# Side-chain replacements in a minibinder for a ricin B lectin domain protein

The target was a ricin B lectin domain-containing protein from Actinoplanes.

Target sequence: MPRLPRVLAALVAGTTAFAPVPAPPPLHQGRVFTKADDTRCLTGGAVGALLSVRACDDQTPGQRWYQASTGALYNGLNCIRAEGALVRVAACNGGDPAQDWWFIEEIRSGRYGPCLTDEGDGTVRLQPCTWTLNQKWISSS

Starting binder sequence: DEEVRRTLAQAVETLEQLAEAKRKGASKEEIDALVSKLSDLVMKLFSLGQEEEAEELRKVYAEIMQ

Modelled complex:
Amino acid sequence: MPRLPRVLAALVAGTTAFAPVPAPPPLHQGRVFTKADDTRCLTGGAVGALLSVRACDDQTPGQRWYQASTGALYNGLNCIRAEGALVRVAACNGGDPAQDWWFIEEIRSGRYGPCLTDEGDGTVRLQPCTWTLNQKWISSS
Amino acid sequence: DEEVRRTLAQAVETLEQLAEAKRKGASKEEIDALVSKLSDLVMKLFSLGQEEEAEELRKVYAEIMQ
């Protein structure tokens, strides 16, 4: 593997002489929690980890999110992937439809798919959409 | 803009350290520490509106780790 791609080195040099116009901010980034309970945050982690909700805490890894324009939800350097009713952290793969999320208020697996649900016991699962507060997610930095 | 430049430089340096650590077969603990540091820097770049730069860093990370 090359030590440093020349494109990346040019990006560092370019920020001193020419800055491109920034993309508009995404709808969602930062901490993510339901409207039912803003004290527990959506939490990922290392590749393979099950998505969960845990106490919001700046020292807890896996509580930073970014909604990419591609439909991916970034959890640090990784993405999340639907696996039936479970959701796991995975290496990002833009060709994987299980990594395509629709996050306006509900977080859906695909445009018409099931809703990410805070189960109340620290777990999250994809469930039929019920329009309840435990399926309505907000982000806050 | 100065914060962006410093953050980007730190992220590139951390990527270089990660690539070297992977090539040398460094311990899981050292790799995990570098990945954690890089993750924080990339997420900071996203928060600073530097989507293209943050995306490129994430892609280079993915190449290093495959």

Nothing was measured: all structures and outcomes here were computed predictions.

## Design 1: A19D, E53L, E63I

Judged against the starting binder, the first parent, these replacements conferred diminished predicted binding. Binder A19 in helix 1 had made no lasting contact, while E53 and E63 in helix 3 had only grazed target L11 and M1. The model could not place the new design reliably, and such faint contacts did not explain the loss.

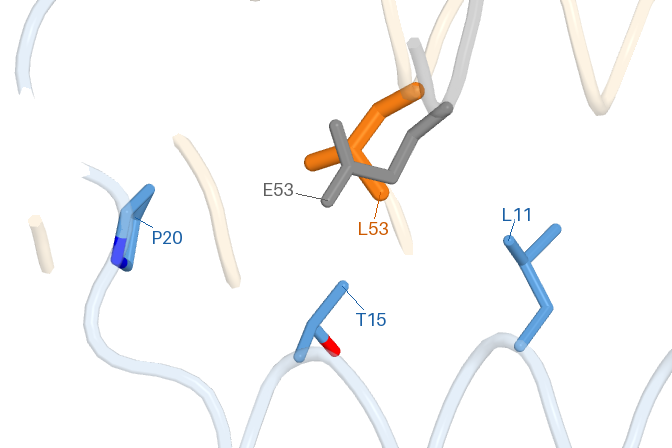
E53L near target L11, T15 and P20, with the old side chain gray, the new one orange and target residues blue. Each close-up shows one of several predicted models, with close polar atoms joined by dashes; some don't hold up in repeat predictions, and the text doesn't count them.

## Design 2: E51M, E53R, E55S

These helix 3 replacements greatly destabilized the modelled complex. Binder E51 had hydrogen-bonded to and rested against target Y66, and E55 had done the same with Y74. Carboxylates are good partners for tyrosine hydroxyls, whereas methionine is a poor one and serine has little reach. Losing those pairings may explain why no dependable pose emerged, although the charge reversal at 53 could have contributed.

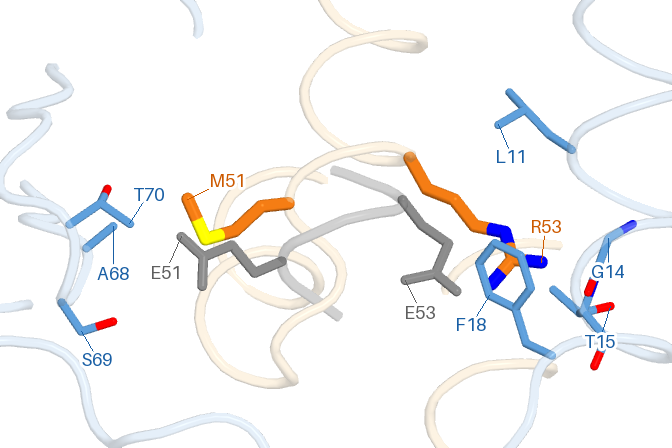
E53R and E51M with target L11, T15, F18, A68 and S69.

## Design 3: S39E, M43Y, F46L

According to the prediction, these helix 2 replacements made the binder far better at holding the target. Binder S39 had touched only target L77; E39 also reached G76 and formed a salt bridge with R64, as did its unchanged neighbor D40. Y43 kept methionine's contacts with target R64 and G76, traded W65 for Y66, and hydrogen-bonded to the G76 backbone. The smaller L46 retained target Y66 but lost Y74.

Charge pairing and a new polar anchor plausibly drove the gain, though no replacement was tested alone. All three were carried forward into the new parent.

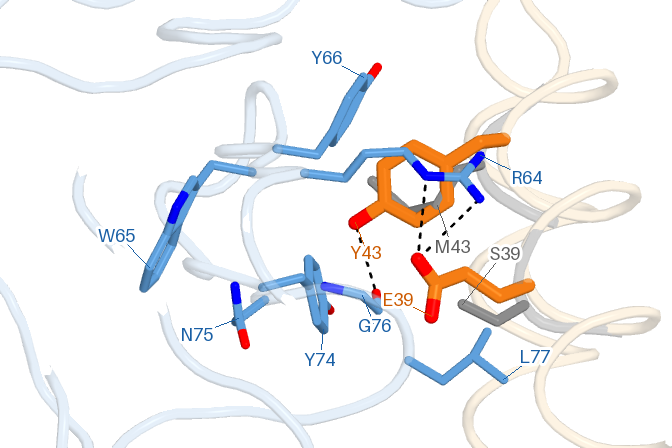
M43Y and S39E with target R64, W65, Y66, G76 and L77.

## Design 4: L8K, V12T, L38F

The model indicated essentially unaltered binding for this design. In helix 1, binder L8 and V12 had lain against target L11 and L8, respectively, and their more polar replacements kept no consistent contact. In helix 2, F38 touched target L77 as leucine had. The binder adopted a different pose, so losses and gains may have cancelled. The parent was retained.

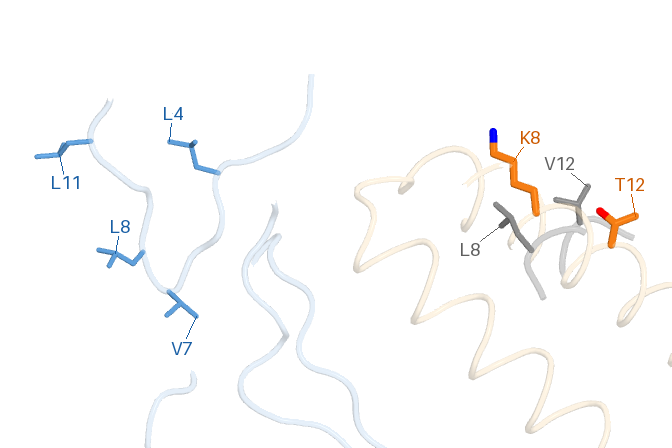
V12T and L8K with target L4, V7, L8 and L11.

## Design 5: E16Y, L46K, E51A

Carrying these replacements, the binder was expected to attach far less firmly. Binder E16 in helix 1 had merely brushed target L8, but L46 and E51 had both leaned on target Y66. E51 had also touched A68 and hydrogen-bonded to Y66 and S69. Alanine could supply none of those side-chain bonds, and lysine put a charge in place of a nonpolar contact. Either might account for the lack of a reliable pose.

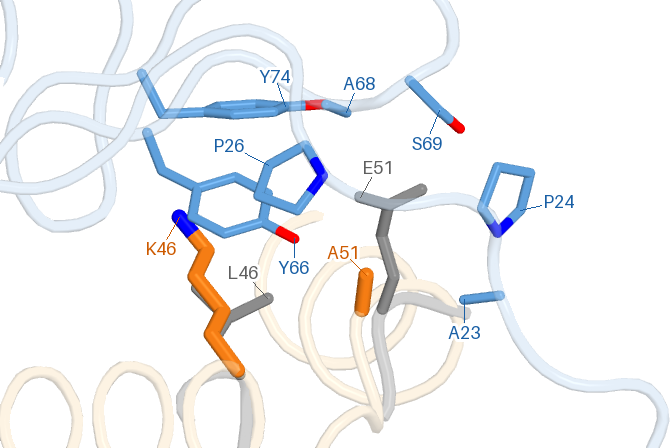
E51A and L46K, overlaid on the parent's pose, with target Y66, A68, S69 and Y74.

## Design 6: E39K, Y43R, A62G

Relative to the parent, this set conferred greatly diminished predicted binding. Binder E39 had paired with target R64, and Y43 had packed against that same arginine. Two positive side chains there would probably repel it. Binder A62 had no persistent contact, but glycine could have loosened helix 3. The model found no convincing placement to test either idea.

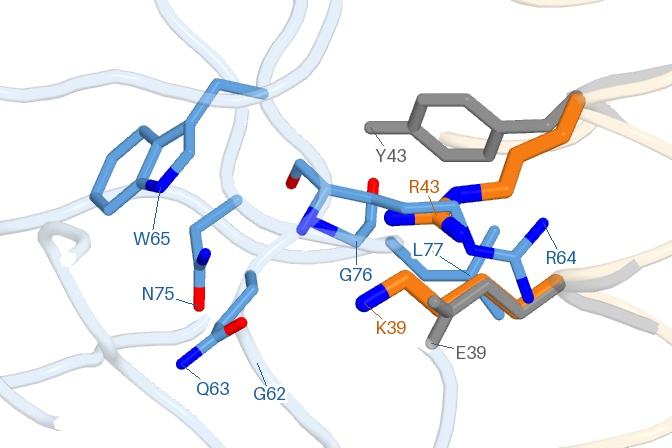
Y43R and E39K, overlaid on the parent's pose, with target R64, W65, G76 and L77.

## Design 7: E2P, V42F, E55D

These replacements stabilized the computed complex. Binder V42 in helix 2 had touched only target L77, whereas the larger F42 spanned both L77 and the strand residue Y74. D55, though shorter than glutamate, kept the hydrogen bond to target Y74. Position 2, at the start of helix 1, stayed off the interface.

Elsewhere, binder E51 lost its bond to target Y66, while new contacts appeared with target M1, L11 and A23. The ring's broader coverage seemed the likeliest benefit, but it was not isolated. This design became the parent.

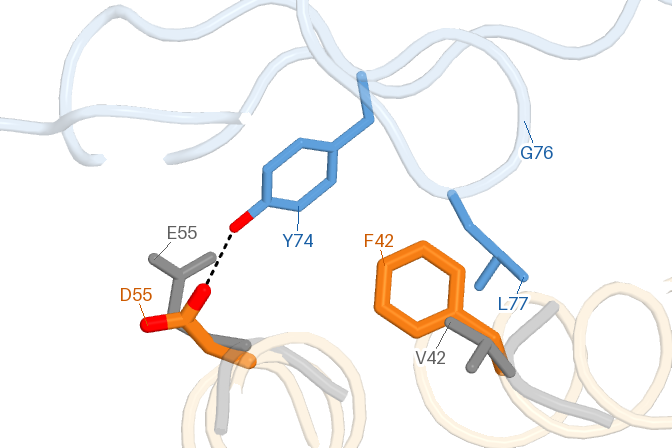
V42F and E55D with target Y74, G76 and L77.

## Design 8: F42M

This single replacement was predicted to make the binder worse at holding the target. Methionine still touched target L77 but no longer Y74, and binder D55 lost its hydrogen bond to that tyrosine too. A flexible chain apparently could not substitute for a flat, rigid ring between the two target residues.

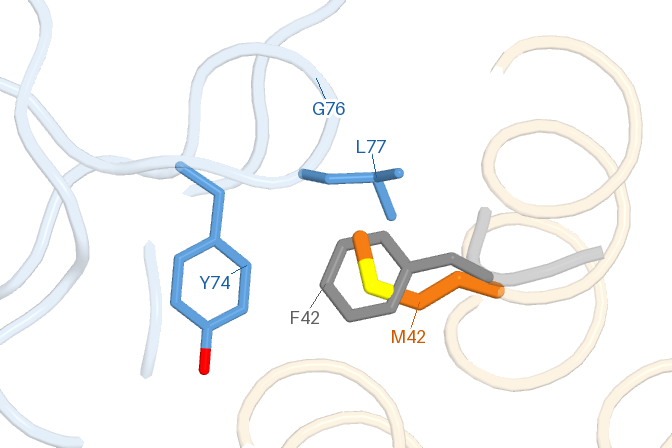
F42M with target Y74, G76 and L77.

## Design 9: L15V, V35A, F42L

The model gave this design severely impaired binding. Binder position 15 in helix 1 still only skimmed target L4 and L8, and position 35 in helix 2 only skimmed L77. L42, like methionine, kept target L77 and gave up Y74. That again suggested a need for the ring, although shrinking the other two side chains might also have weakened the binder's own packing.

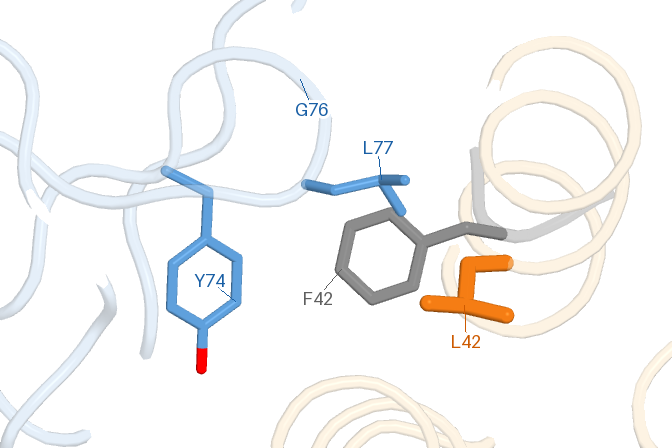
F42L with target Y74, G76 and L77.

## Design 10: V60A

With V60A, the binder was predicted to attach much less firmly. This helix 3 valine had packed against target L4 and L8, and alanine reached only L4. Other contacts rearranged, including the loss of binder L38 from target L77. Removing two methyl groups may have disturbed how the helices sat, but the local change alone hardly explained so large an effect.

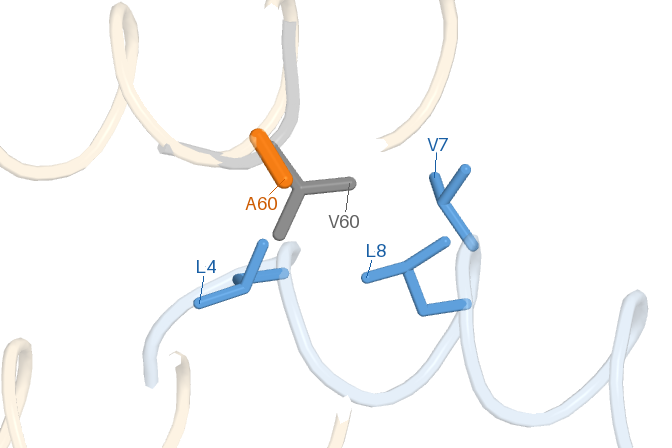
V60A with target L4, V7 and L8.

## Design 11: F42L, L57M, Y61M

Compared with the parent, these replacements conferred sharply diminished modelled binding. Binder F42 and the helix 3 residue Y61 had both pressed on target L77, while L57 had touched target L11. No trustworthy pose remained. Stripping two rings from around L77 was a plausible cause, though the three effects could not be separated.

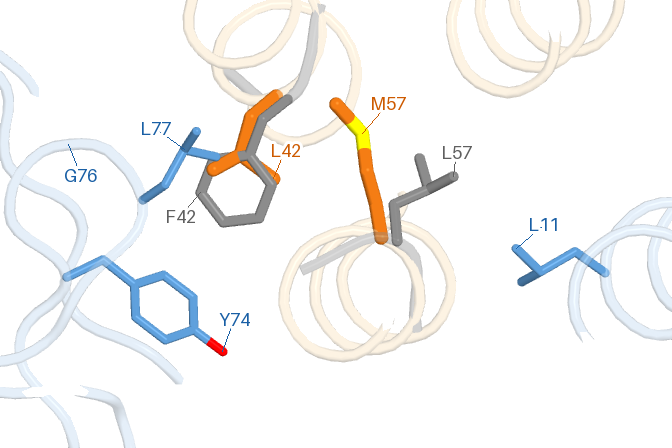
F42L and L57M, overlaid on the parent's pose, with target L11, Y74, G76 and L77.

## Design 12: Y61F

Y61F strongly destabilized the predicted complex. Binder Y61 had packed against target L77, and phenylalanine removed only its hydroxyl, yet the model could no longer settle on a pose. That hydroxyl had shown no hydrogen bond to the target, so the contacts left the result unexplained. Even a conservative replacement needs checking.

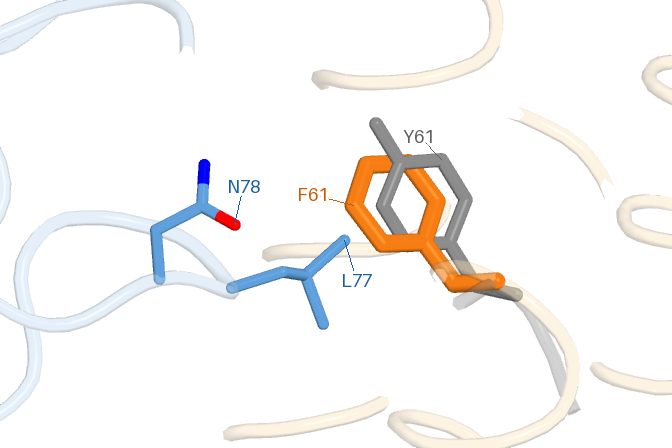
Y61F with target L77 and N78.

## Design 13: Y43L, E51I, V60I

By the model's estimate, these replacements left the binder much worse at holding the target. Binder Y43 had hydrogen-bonded to the backbone of target R64 and G76; leucine, lacking a hydroxyl, simply touched Y66. I51 lost glutamate's packing on target Y66 and A68 and its bonds to S69, and I60 came away from target L4 and L8. The pose shifted, perhaps because polar anchors on two helices vanished together.

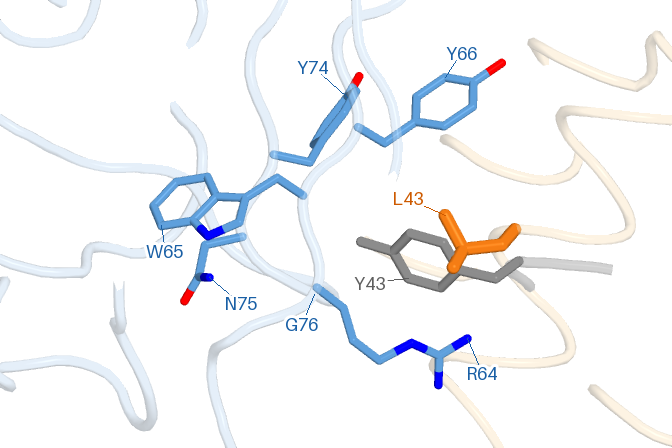
Y43L with target R64, W65, Y66 and G76.

## Design 14: E51L, L57I, Y61I

The prediction for this helix 3 set was heavily impaired binding. Binder L51 kept none of glutamate's contacts with target Y66, A68 and S69. I57 lost target L11, while I61 still touched L77 in a displaced pose. Every nonpolar replacement at 51 had now accompanied a large loss, which suggested a need for hydrogen bonding there, although none had been tried alone.

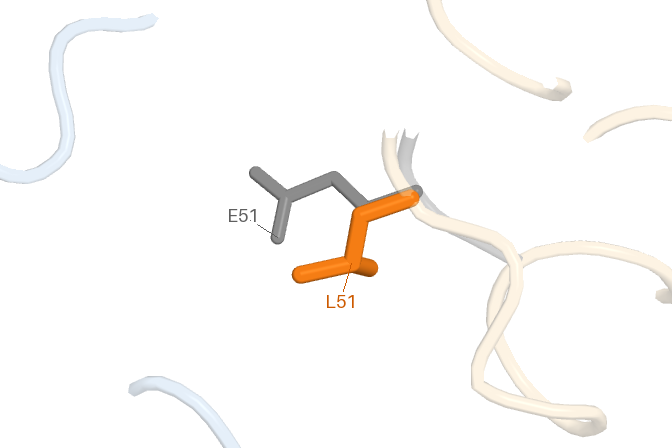
E51L, with the parent overlaid on the new pose and no target residue near enough to draw.

## Design 15: L38F

Carrying L38F alone, the binder was expected to attach more firmly. Both side chains packed against target L77, but the ring presumably covered it more fully. Binder Y43 regained contact with target Y66 and E51 recovered its hydrogen bond there, while contacts with target M1 and T15 fell away.

The same replacement had appeared in the neutral design 4, where the helix 1 changes or the different parent may have masked its benefit. F38 was carried forward into the new parent.

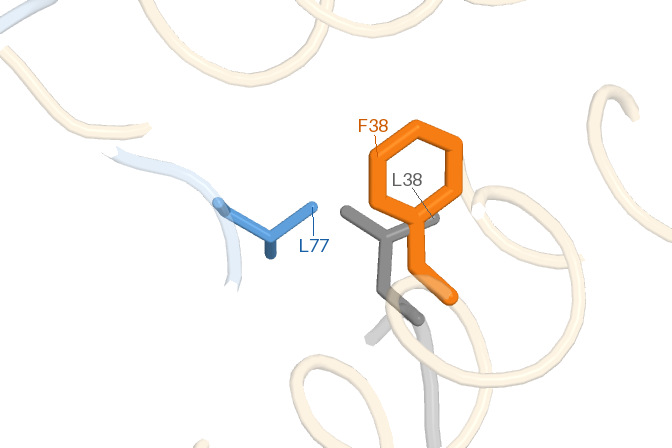
L38F with target L77.

## Design 16: Y43L, L46F, D55L

Together these replacements greatly destabilized the computed complex. Binder L43 still touched target R64 but made neither of tyrosine's backbone hydrogen bonds. F46 kept target Y66 and lost Y74, while L55 packed against Y74 instead of hydrogen-bonding to it. The pose moved, suggesting that nonpolar contact could not make up for the directional bonds.

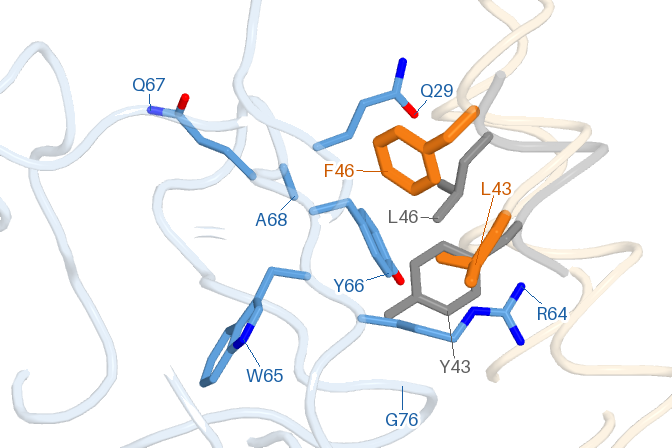
Y43L and L46F with target R64, W65, Y66, A68 and G76.

## Design 17: E39A, L46F, R58S

According to the prediction, this set made the binder far worse at holding the target. Binder A39 hydrogen-bonded to target R64 through its backbone but could not form the salt bridge. In helix 3, R58 had reached target C92, whereas serine only grazed Y74 and L77. F46 touched the same two target tyrosines as leucine. The pose shifted, with the lost charge pair and shortened reach as likely contributors.

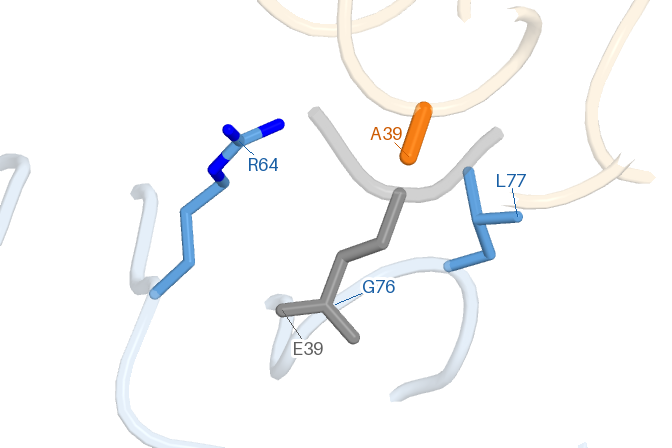
E39A with target R64, G76 and L77.

## What the target wants from a binder

Design 15 was the best overall, with a confidently modelled interface and far stronger predicted binding than the start. It carried E2P, L38F, S39E, V42F, M43Y, F46L and E55D.

Final binder sequence: DPEVRRTLAQAVETLEQLAEAKRKGASKEEIDALVSKFEDLFYKLLSLGQEEEADELRKVYAEIMQ

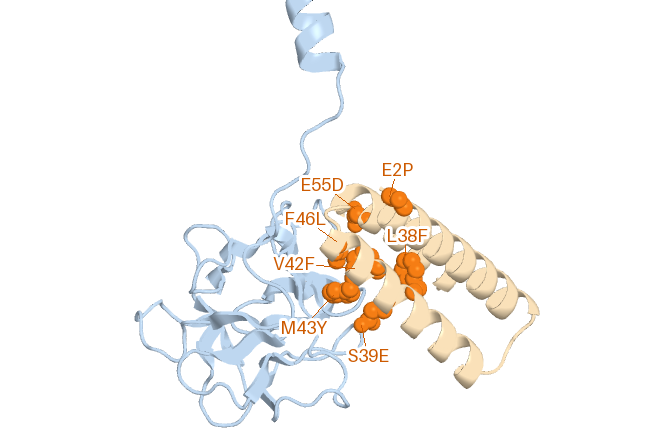
The whole final complex, with the target pale blue, the binder pale orange and side chains that differ from the start as orange spheres.

Binder helices 2 and 3 carried the interface. The predictions favored aromatic side chains around the target's loop leucine, L77: F38, Y61 and F42, which also reached target Y74. Single replacements supported each of these. They also favored acids at binder 39 and 40 facing target R64, and tyrosine at 43 bonding to the backbone of target R64 and G76.

Along the target's strands, the preferred arrangement had binder L46 against Y66 and Y74, E51 bonding to Y66 and the adjoining loop's S69, and an acid at 55 bonding to Y74. Binder R58 extended to target C92. Apart from F38, F42 and Y61, these preferences rested on grouped replacements or modelled contacts and were less certain.

The predictions argued against positive charge facing target R64, nonpolar replacements for the hydrogen-bonding side chains at binder 43, 51 and 55, and aliphatic residues at 42. They also disfavored trimming V60 to alanine or removing the hydroxyl of Y61, two small changes with large predicted costs.